Student: Which surface of the target does this binder cover?

Tutor: The target is a WYL domain-containing protein, and the binder lies across several of its strands and the neighboring loops, where hydrophobic side chains sit among charged ones. All structures and outcomes here are computed predictions, with no experimental check.

Student: The target sequence is: MAVAYQQRASLAGTCGIPRESERVPVRVDYSIEGGLVTERRVRPRRIHWSDGRSWVVTSIYDRREFGRRSFGNLCICWVVCVAGQRRELWWEHGDWFVAKYSGLARGALAQG

The starting 80-residue minibinder is: GPDLDDDDQHFIRVVLDDRFRALAARDPRIRAHPGDKNRFVDQVFARALRSPDFLRRLEAAGDDAALFALFDEELERHLQ

A model of the two together, with the target as the first chain:
């Protein structure tokens, strides 16, 4: 098996990054901020669950980056406010997700 | 200023993946091969970052619509 060579690099299971089995996929509407004065950044705006429910992201408290793009193991976490609660929103390899058993994930995992 | 720093590369990659998903929703060829999406986007991303024309157009894009159009064009160029 050419596993190490063919496998996507990941820091999952370290630094608080959810393991793949602990991830609940979501769809995220975002905007691009900056670009006139500073570097451009993705700003999550709304999180959609598979059952059609969604929540507005009212605040971004923090944005944390793990890994490096050049190593292919980049993972990003936004610490956001949704429904009045502080939650973590993750991105890795083109997938947006939340962790199982978080407040956000309970809604998404409701078989939606 | 500097070339693309990590924040610029991160935003480009996130948006490129988003535009790829939008393209995949309308192109049956992509729907037929879902397992290779990341490899395809990795290749488009790497080529775009090495293209002076792409980088010039990226810097010149003045709004989100212009950015999306640029990324869509780049993705479609590589779908041949």
């Amino acid at each position: 098996m050419a596993v190490a060579y063919q496998q996507r690099a990941s820091l999952a299971g370290t630094c608080g990054i959810p393991r793949e089995s602990e991830r609940v996929p979501v769809r995220v509407d975002y905007s691009i901020e900056g670009g006139l004065v500073t570097e451009r950044r993705v700003r999550p705006r709304r999180i959609h669950w598979s059952d059609g429910r969604s929540w507005v992201v009212t605040s971004i408290y923090d944005r944390r980056e793990f890994g490096r793009r050049s190593f292919g193991n980049l993972c990003i976490c936004w610490v956001v406010c949704v429904a009045g609660q502080r939650r973590e929103l993750w991105w890795e390899h083109g997938d947006w997700f939340v962790a199982k058993y978080s407040g956000l994930a309970r809604g998404a995992l409701a078989q939606g | 200023g500097p070339d693309l720093d990590d924040d610029d590369q991160h935003f480009i990659r996130v948006v490129l993946d988003d535009r790829f998903r939008a393209l995949a929703a309308r192109d049956p060829r992509i729907r037929a091969h879902p397992g290779d999406k990341n490899r395809f986007v990795d290749q488009v991303f790497a080529r775009a970052l090495r293209s002076p024309d792409f980088l010039r157009r990226l810097e010149a894009a003045g709004d989100d619509a212009a950015l999306f159009a640029l990324f869509d064009e780049e993705l479609e160029r590589h779908l041949q």

Each variant mutates the incumbent, the best binder so far. Can I order H10->N without worrying about losing binding?

Tutor: Yes, binding is predicted to improve. In helix 1, H10 hydrogen bonds to target E65 and rests against E65, L74 and I76. Asparagine gives up I76 but adds a hydrogen bond to target R69, so a small neutral amide seems to fit between these opposite charges. This variant becomes the incumbent.

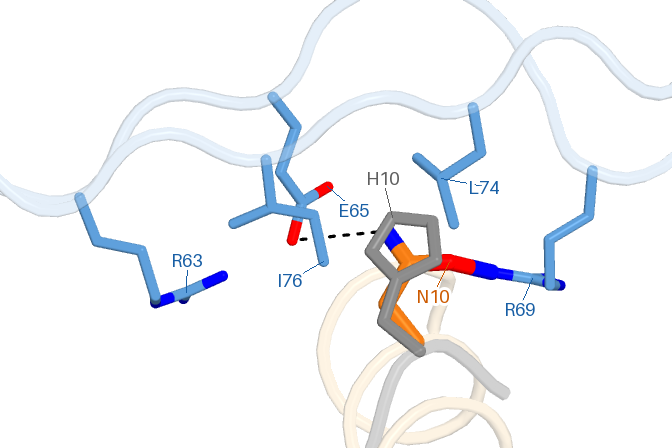
H10->N near target E65, R69, L74 and I76, with the old side chain gray, the new one orange and target residues blue. Only one of the repeated predictions is pictured each time, with dashes for its possible hydrogen bonds; the text goes by what most predictions agree on, which may be fewer bonds.

Student: Does binding get worse or better with D17->H?

Tutor: Far worse, by prediction. D17, in helix 1, lies against target W91 and G94. The variant cannot be placed reliably on the target, so there are no new contacts to explain the loss.

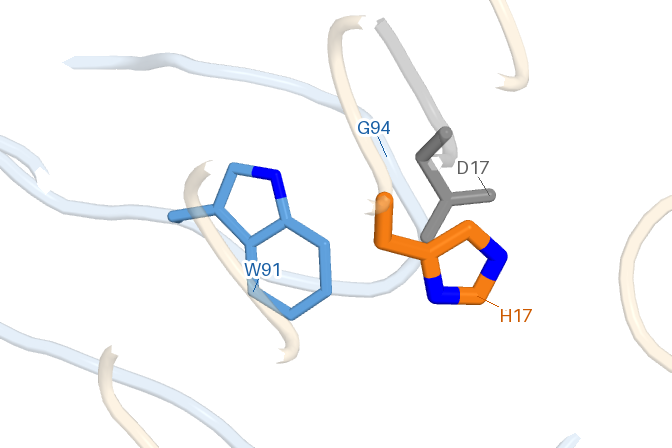
D17->H laid onto the incumbent's pose, beside target W91 and G94.

Student: Relative to the incumbent, would D7->E be expected to raise or lower binding?

Tutor: Raise it, most likely. This helix 1 position keeps its salt bridges to target R41 and R63, still near E65, and now also leans on R41, perhaps through glutamate's longer reach. E7 is carried forward.

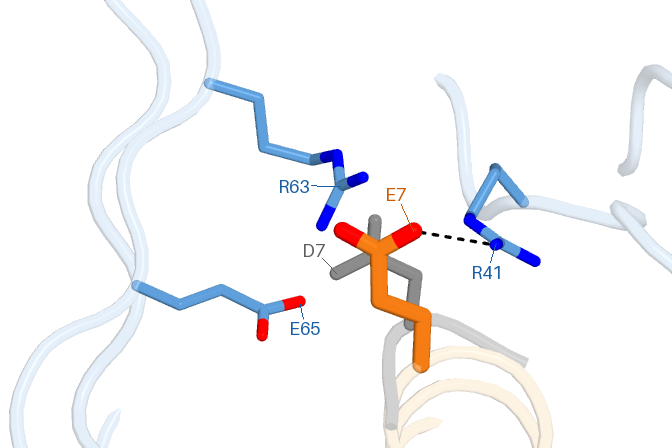
D7->E with target R41, R63 and E65.

Student: Can I safely order D3->N, E7->K and V15->M together?

Tutor: No, predicted binding drops sharply. K7 leaves both arginines for target E39, loop residue 3 loses its faint touch on target T38, and M15 in helix 1 settles against target Y30 and I32. The charge reversal is a plausible cause, but it is not isolated.

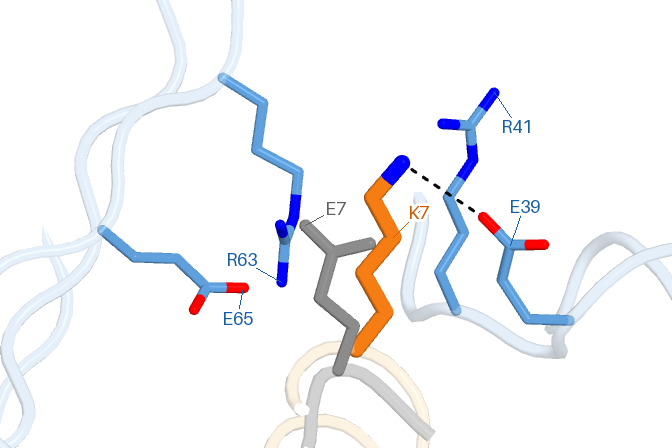
E7->K with target E39, R41, R63 and E65.

Student: Is binding worse or better with L58->Y?

Tutor: Better, the prediction says. In helix 4, L58 offers a backbone hydrogen bond to target R40. Tyrosine keeps it and adds packing against target V37 and R40, probably because a broad ring covers more of the arginine. Y58 joins the incumbent.

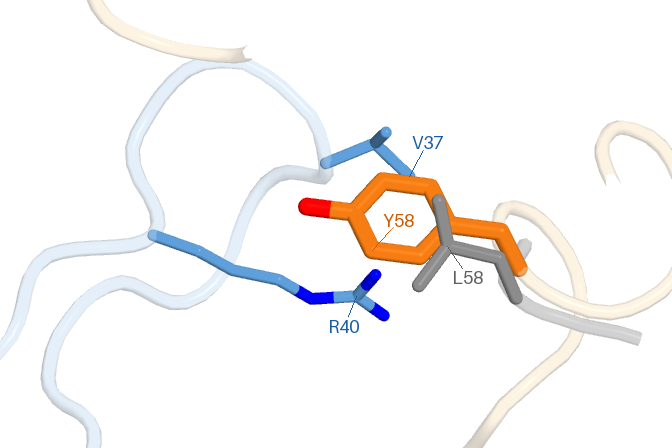
L58->Y with target V37 and R40.

Student: Would D8->A be expected to raise or lower binding?

Tutor: Neither; it would likely stay about the same. D8, in helix 1, contacts target T38 and forms a salt bridge with R41, while alanine only grazes T38. That bridge appears dispensable, though the incumbent keeps D8.

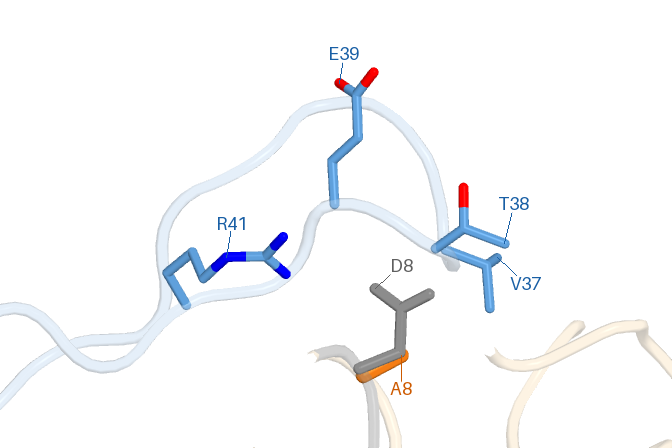
D8->A with target T38 and R41.

Student: Can I order L16->F without losing binding?

Tutor: Yes, binding is expected to hold steady. Neither side chain at this helix 1 position makes lasting contact with the target. L16 stays.

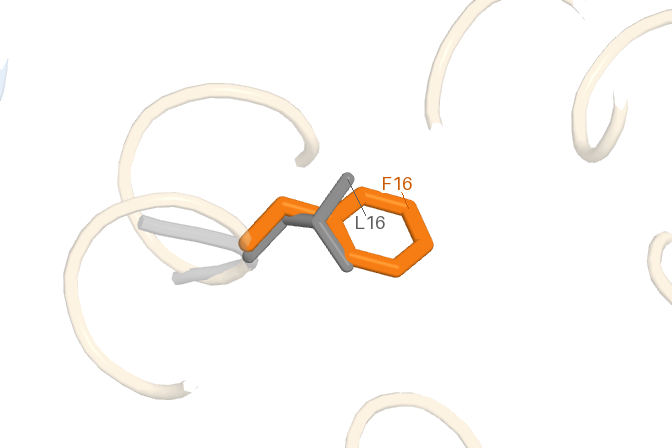
L16->F, with no target residue close enough to draw.

Student: Does Y58->E make binding worse or better?

Tutor: Much worse, as modelled. The ring that lies against target V37 and R40 is gone, and no dependable bound arrangement emerges. Offering R40 an opposite charge apparently cannot replace a large, mostly nonpolar side chain.

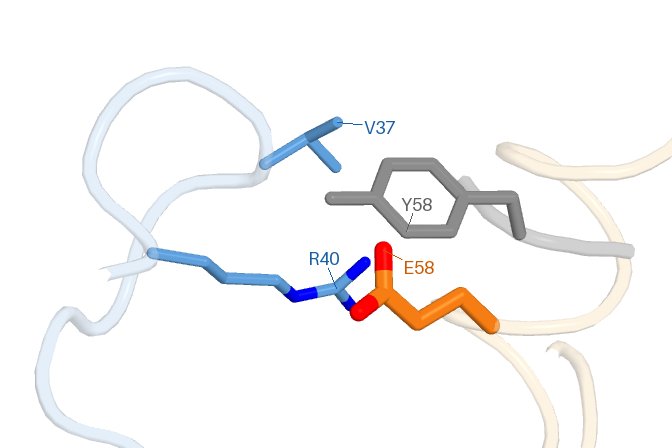
Y58->E laid onto the incumbent's pose, beside target V37 and R40.

Student: Against the incumbent, would E7->R raise or lower predicted binding?

Tutor: Lower it, most likely. Arginine pairs with target E39 in place of R41 and R63, and binder D8 loses its hold on target T38 and R41. Those target arginines probably repel a positive residue here.

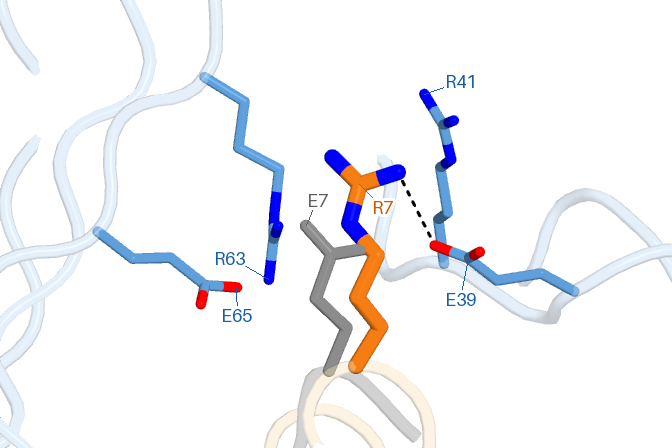
E7->R with target E39, R41, R63 and E65.

Student: Is N10->E safe to order?

Tutor: No, expect a large drop in binding. Glutamate gains a salt bridge to target R63, but binder E7 loses its own, and the hydrogen bonds to target E65 and R69 disappear. Pressing an acid against E65 is probably costly.

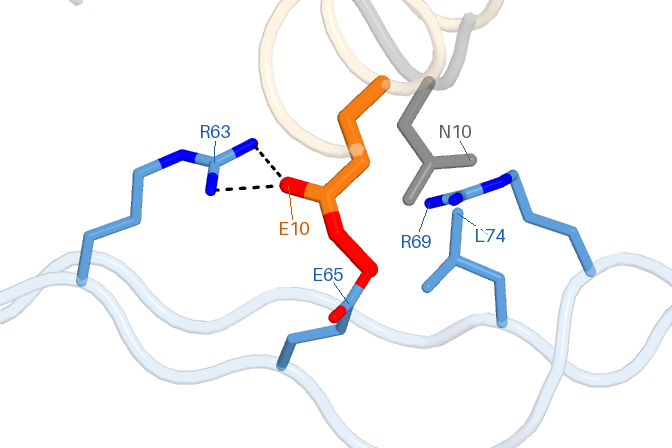
N10->E with target R63, E65, R69 and L74.

Student: Does binding get worse or better with D8->E?

Tutor: Worse, by prediction. E8 still touches target T38 but loses the R41 salt bridge, and binder E7 stops leaning on R41. Alanine loses that bridge harmlessly, so the contacts do not fully explain this.

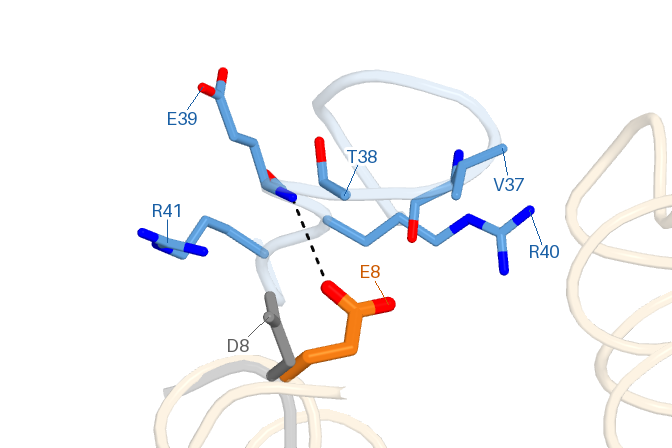
D8->E with target T38, E39 and R41.

Student: Would K37->A be expected to raise or lower binding?

Tutor: Most likely neither. K37, in helix 3, forms a salt bridge with target D95, whereas alanine makes no stable contact. Such pairs often contribute little when exposed to water, which may apply here. The incumbent is unchanged.

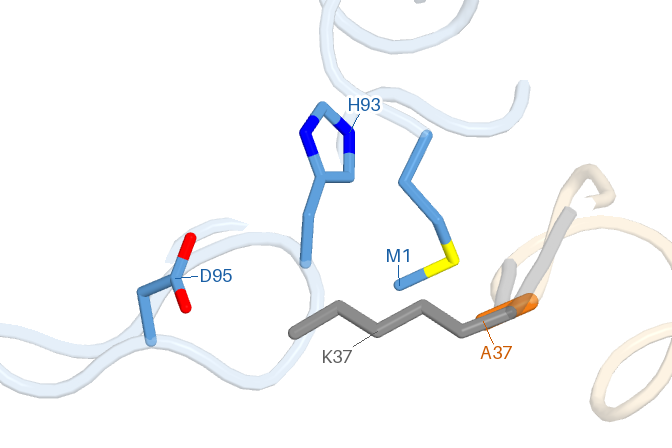
K37->A with target H93 and D95.

Student: Can I order Q9->D, Y58->L and F68->D together without worry?

Tutor: No, computed binding falls steeply. In helix 1, D9 turns a hydrogen bond with target R69 into a salt bridge. L58 keeps its backbone bond to target R40 but stops packing there, and D68 in helix 5 loses phenylalanine's contacts with target Y30 and I32. Lost packing may be responsible, though no mutation can be singled out.

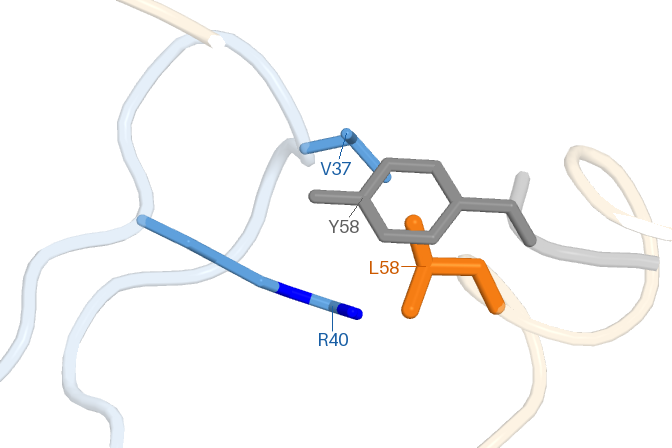
Y58->L with target V37 and R40.

Student: Is binding worse or better with L67->W?

Tutor: Far worse, as predicted. L67, in helix 5, rests on target R40. Tryptophan reaches target I32 too, but binder E7 and D8 lose contacts with target R41. Its bulk may shift the binder enough to disturb helix 1.

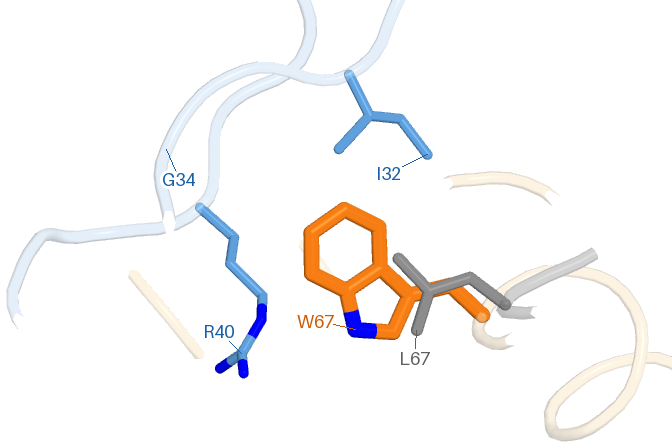
L67->W with target I32, G34 and R40.

Student: Relative to the incumbent, would N10->H raise or lower expected binding?

Tutor: Lower it, most likely. Histidine still lies against target E65 and L74 but lacks asparagine's hydrogen bonds to E65 and R69. This supports the idea that the amide's geometry matters.

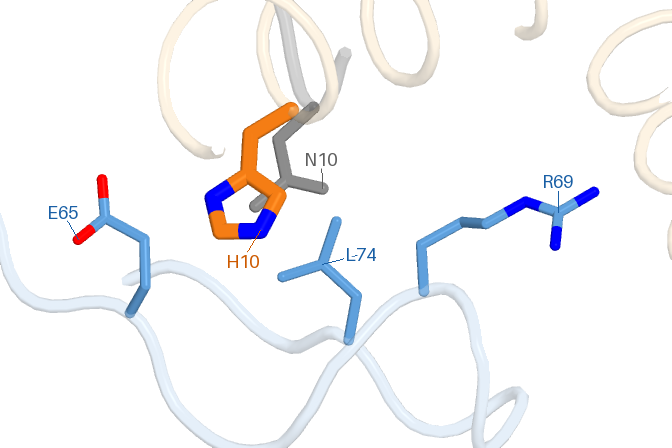
N10->H with target E65, R69 and L74.

Student: Could I order Q9->D, F11->Y and V15->F together and keep binding?

Tutor: No, a large loss is predicted, and the binder sits differently. F11, in helix 1, nestles among target I32, R40, R41 and V42, whereas Y11 bonds to V42's backbone and lies toward R63, E65 and I76. F15 reaches a hydrophobic cluster including target W78, W91 and W96, and D9 moves from target R69 to R68 and S70. The larger side chains may not fit the earlier arrangement, but their effects are not separated.

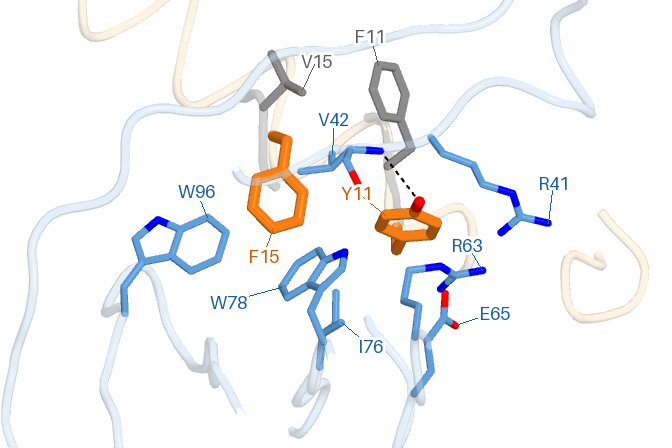
F11->Y and V15->F with target V42, R63, E65, I76, W78 and W96.

Student: Does binding get worse or better with D3->R, R13->E and G35->P?

Tutor: Better, according to the prediction. In helix 1, R13 lies against target R69; E13 keeps that contact and adds target W91 and a salt bridge to R8. Loop residues R3 and P35 make no lasting target contact. Binder D6 also switches from target R69 to R68, and E7 leaves target R41 for E39. An acid between two arginines is an appealing explanation, but the credit belongs to the set, and all three are carried forward.

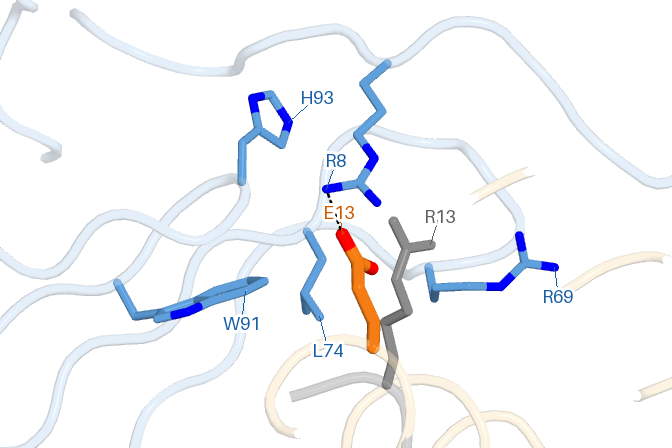
R13->E with target R8, R69 and W91.

Student: Would F45->I be expected to raise or lower binding?

Tutor: Neither, most likely. Both side chains reach from helix 3 to target R69, so the contact seems not to require a ring. F45 stays.

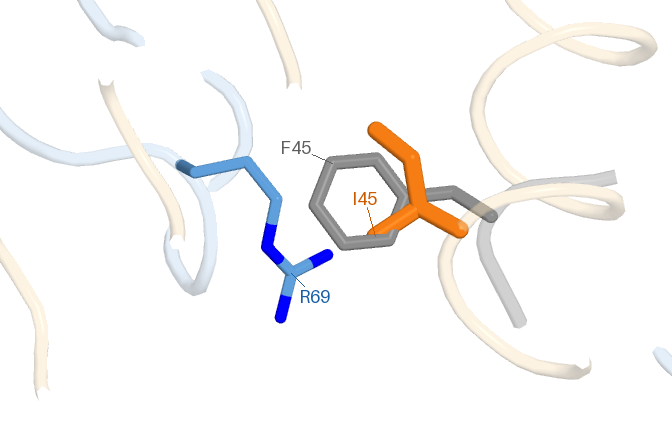
F45->I with target R69.

Student: Can I order E7->S, Q9->D and D42->S without losing binding?

Tutor: No, modelled binding is far weaker. S7 loses touch with target E39, and S42 in helix 3 trades a salt bridge with target R8 for contact with Y5. D9 pairs with target R69, but binder E13 loses its bridge to R8. Releasing R8 may matter, though the mutations are not tested separately.

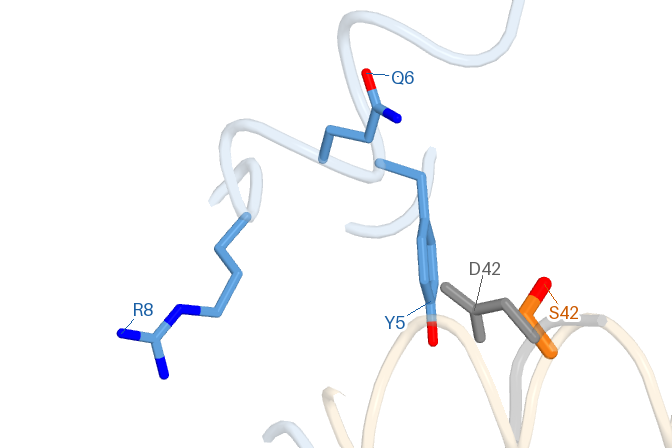
D42->S with target Y5, Q6 and R8.

Student: Which design is best overall?

Tutor: The one carrying D3->R, D7->E, H10->N, R13->E, G35->P and L58->Y. It is predicted to bind far better than the start, with a confidently modelled interface.

Its sequence is: GPRLDDEDQNFIEVVLDDRFRALAARDPRIRAHPPDKNRFVDQVFARALRSPDFLRRYEAAGDDAALFALFDEELERHLQ

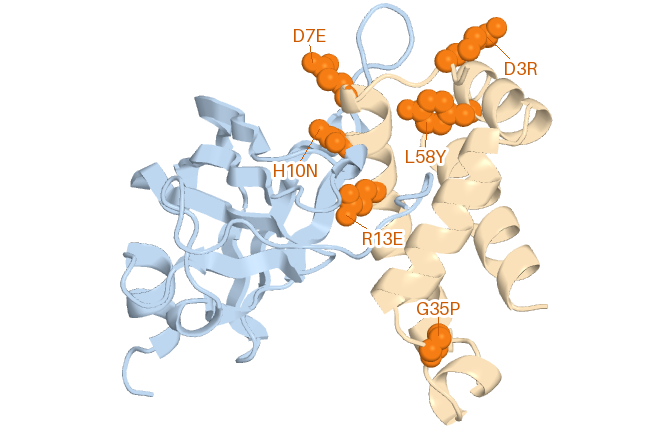
The final complex, with the target pale blue, the binder pale orange and side chains that differ from the start as orange spheres.

Student: What does this target want from a binder?

Tutor: The predictions favor a hydrophobic center, with binder F11 and V14 covering target I32, V42 and W91, and binder Y58, L67 and F68 against target R40, I32 and Y30. Single mutations support tyrosine at 58, a neutral amide at 10 between target E65 and R69, and aspartate at 17 beside target W91 and G94. They also favor glutamate at 7, although its arginine salt bridges are absent from the final complex. There, binder E13, D17 and D42 all pair with target R8, which suggests keeping that patch acidic.

Binder positions 16, 37 and 45 tolerate the mutations tried, and 8 accepts alanine but not glutamate. The predictions argue against a positive charge at 7, glutamate at 10 or 58, histidine at 10 or 17, and tryptophan at 67. From combined mutations only, they also suggest caution with extra bulk at 11 and 15 or aspartate at 9 and 68.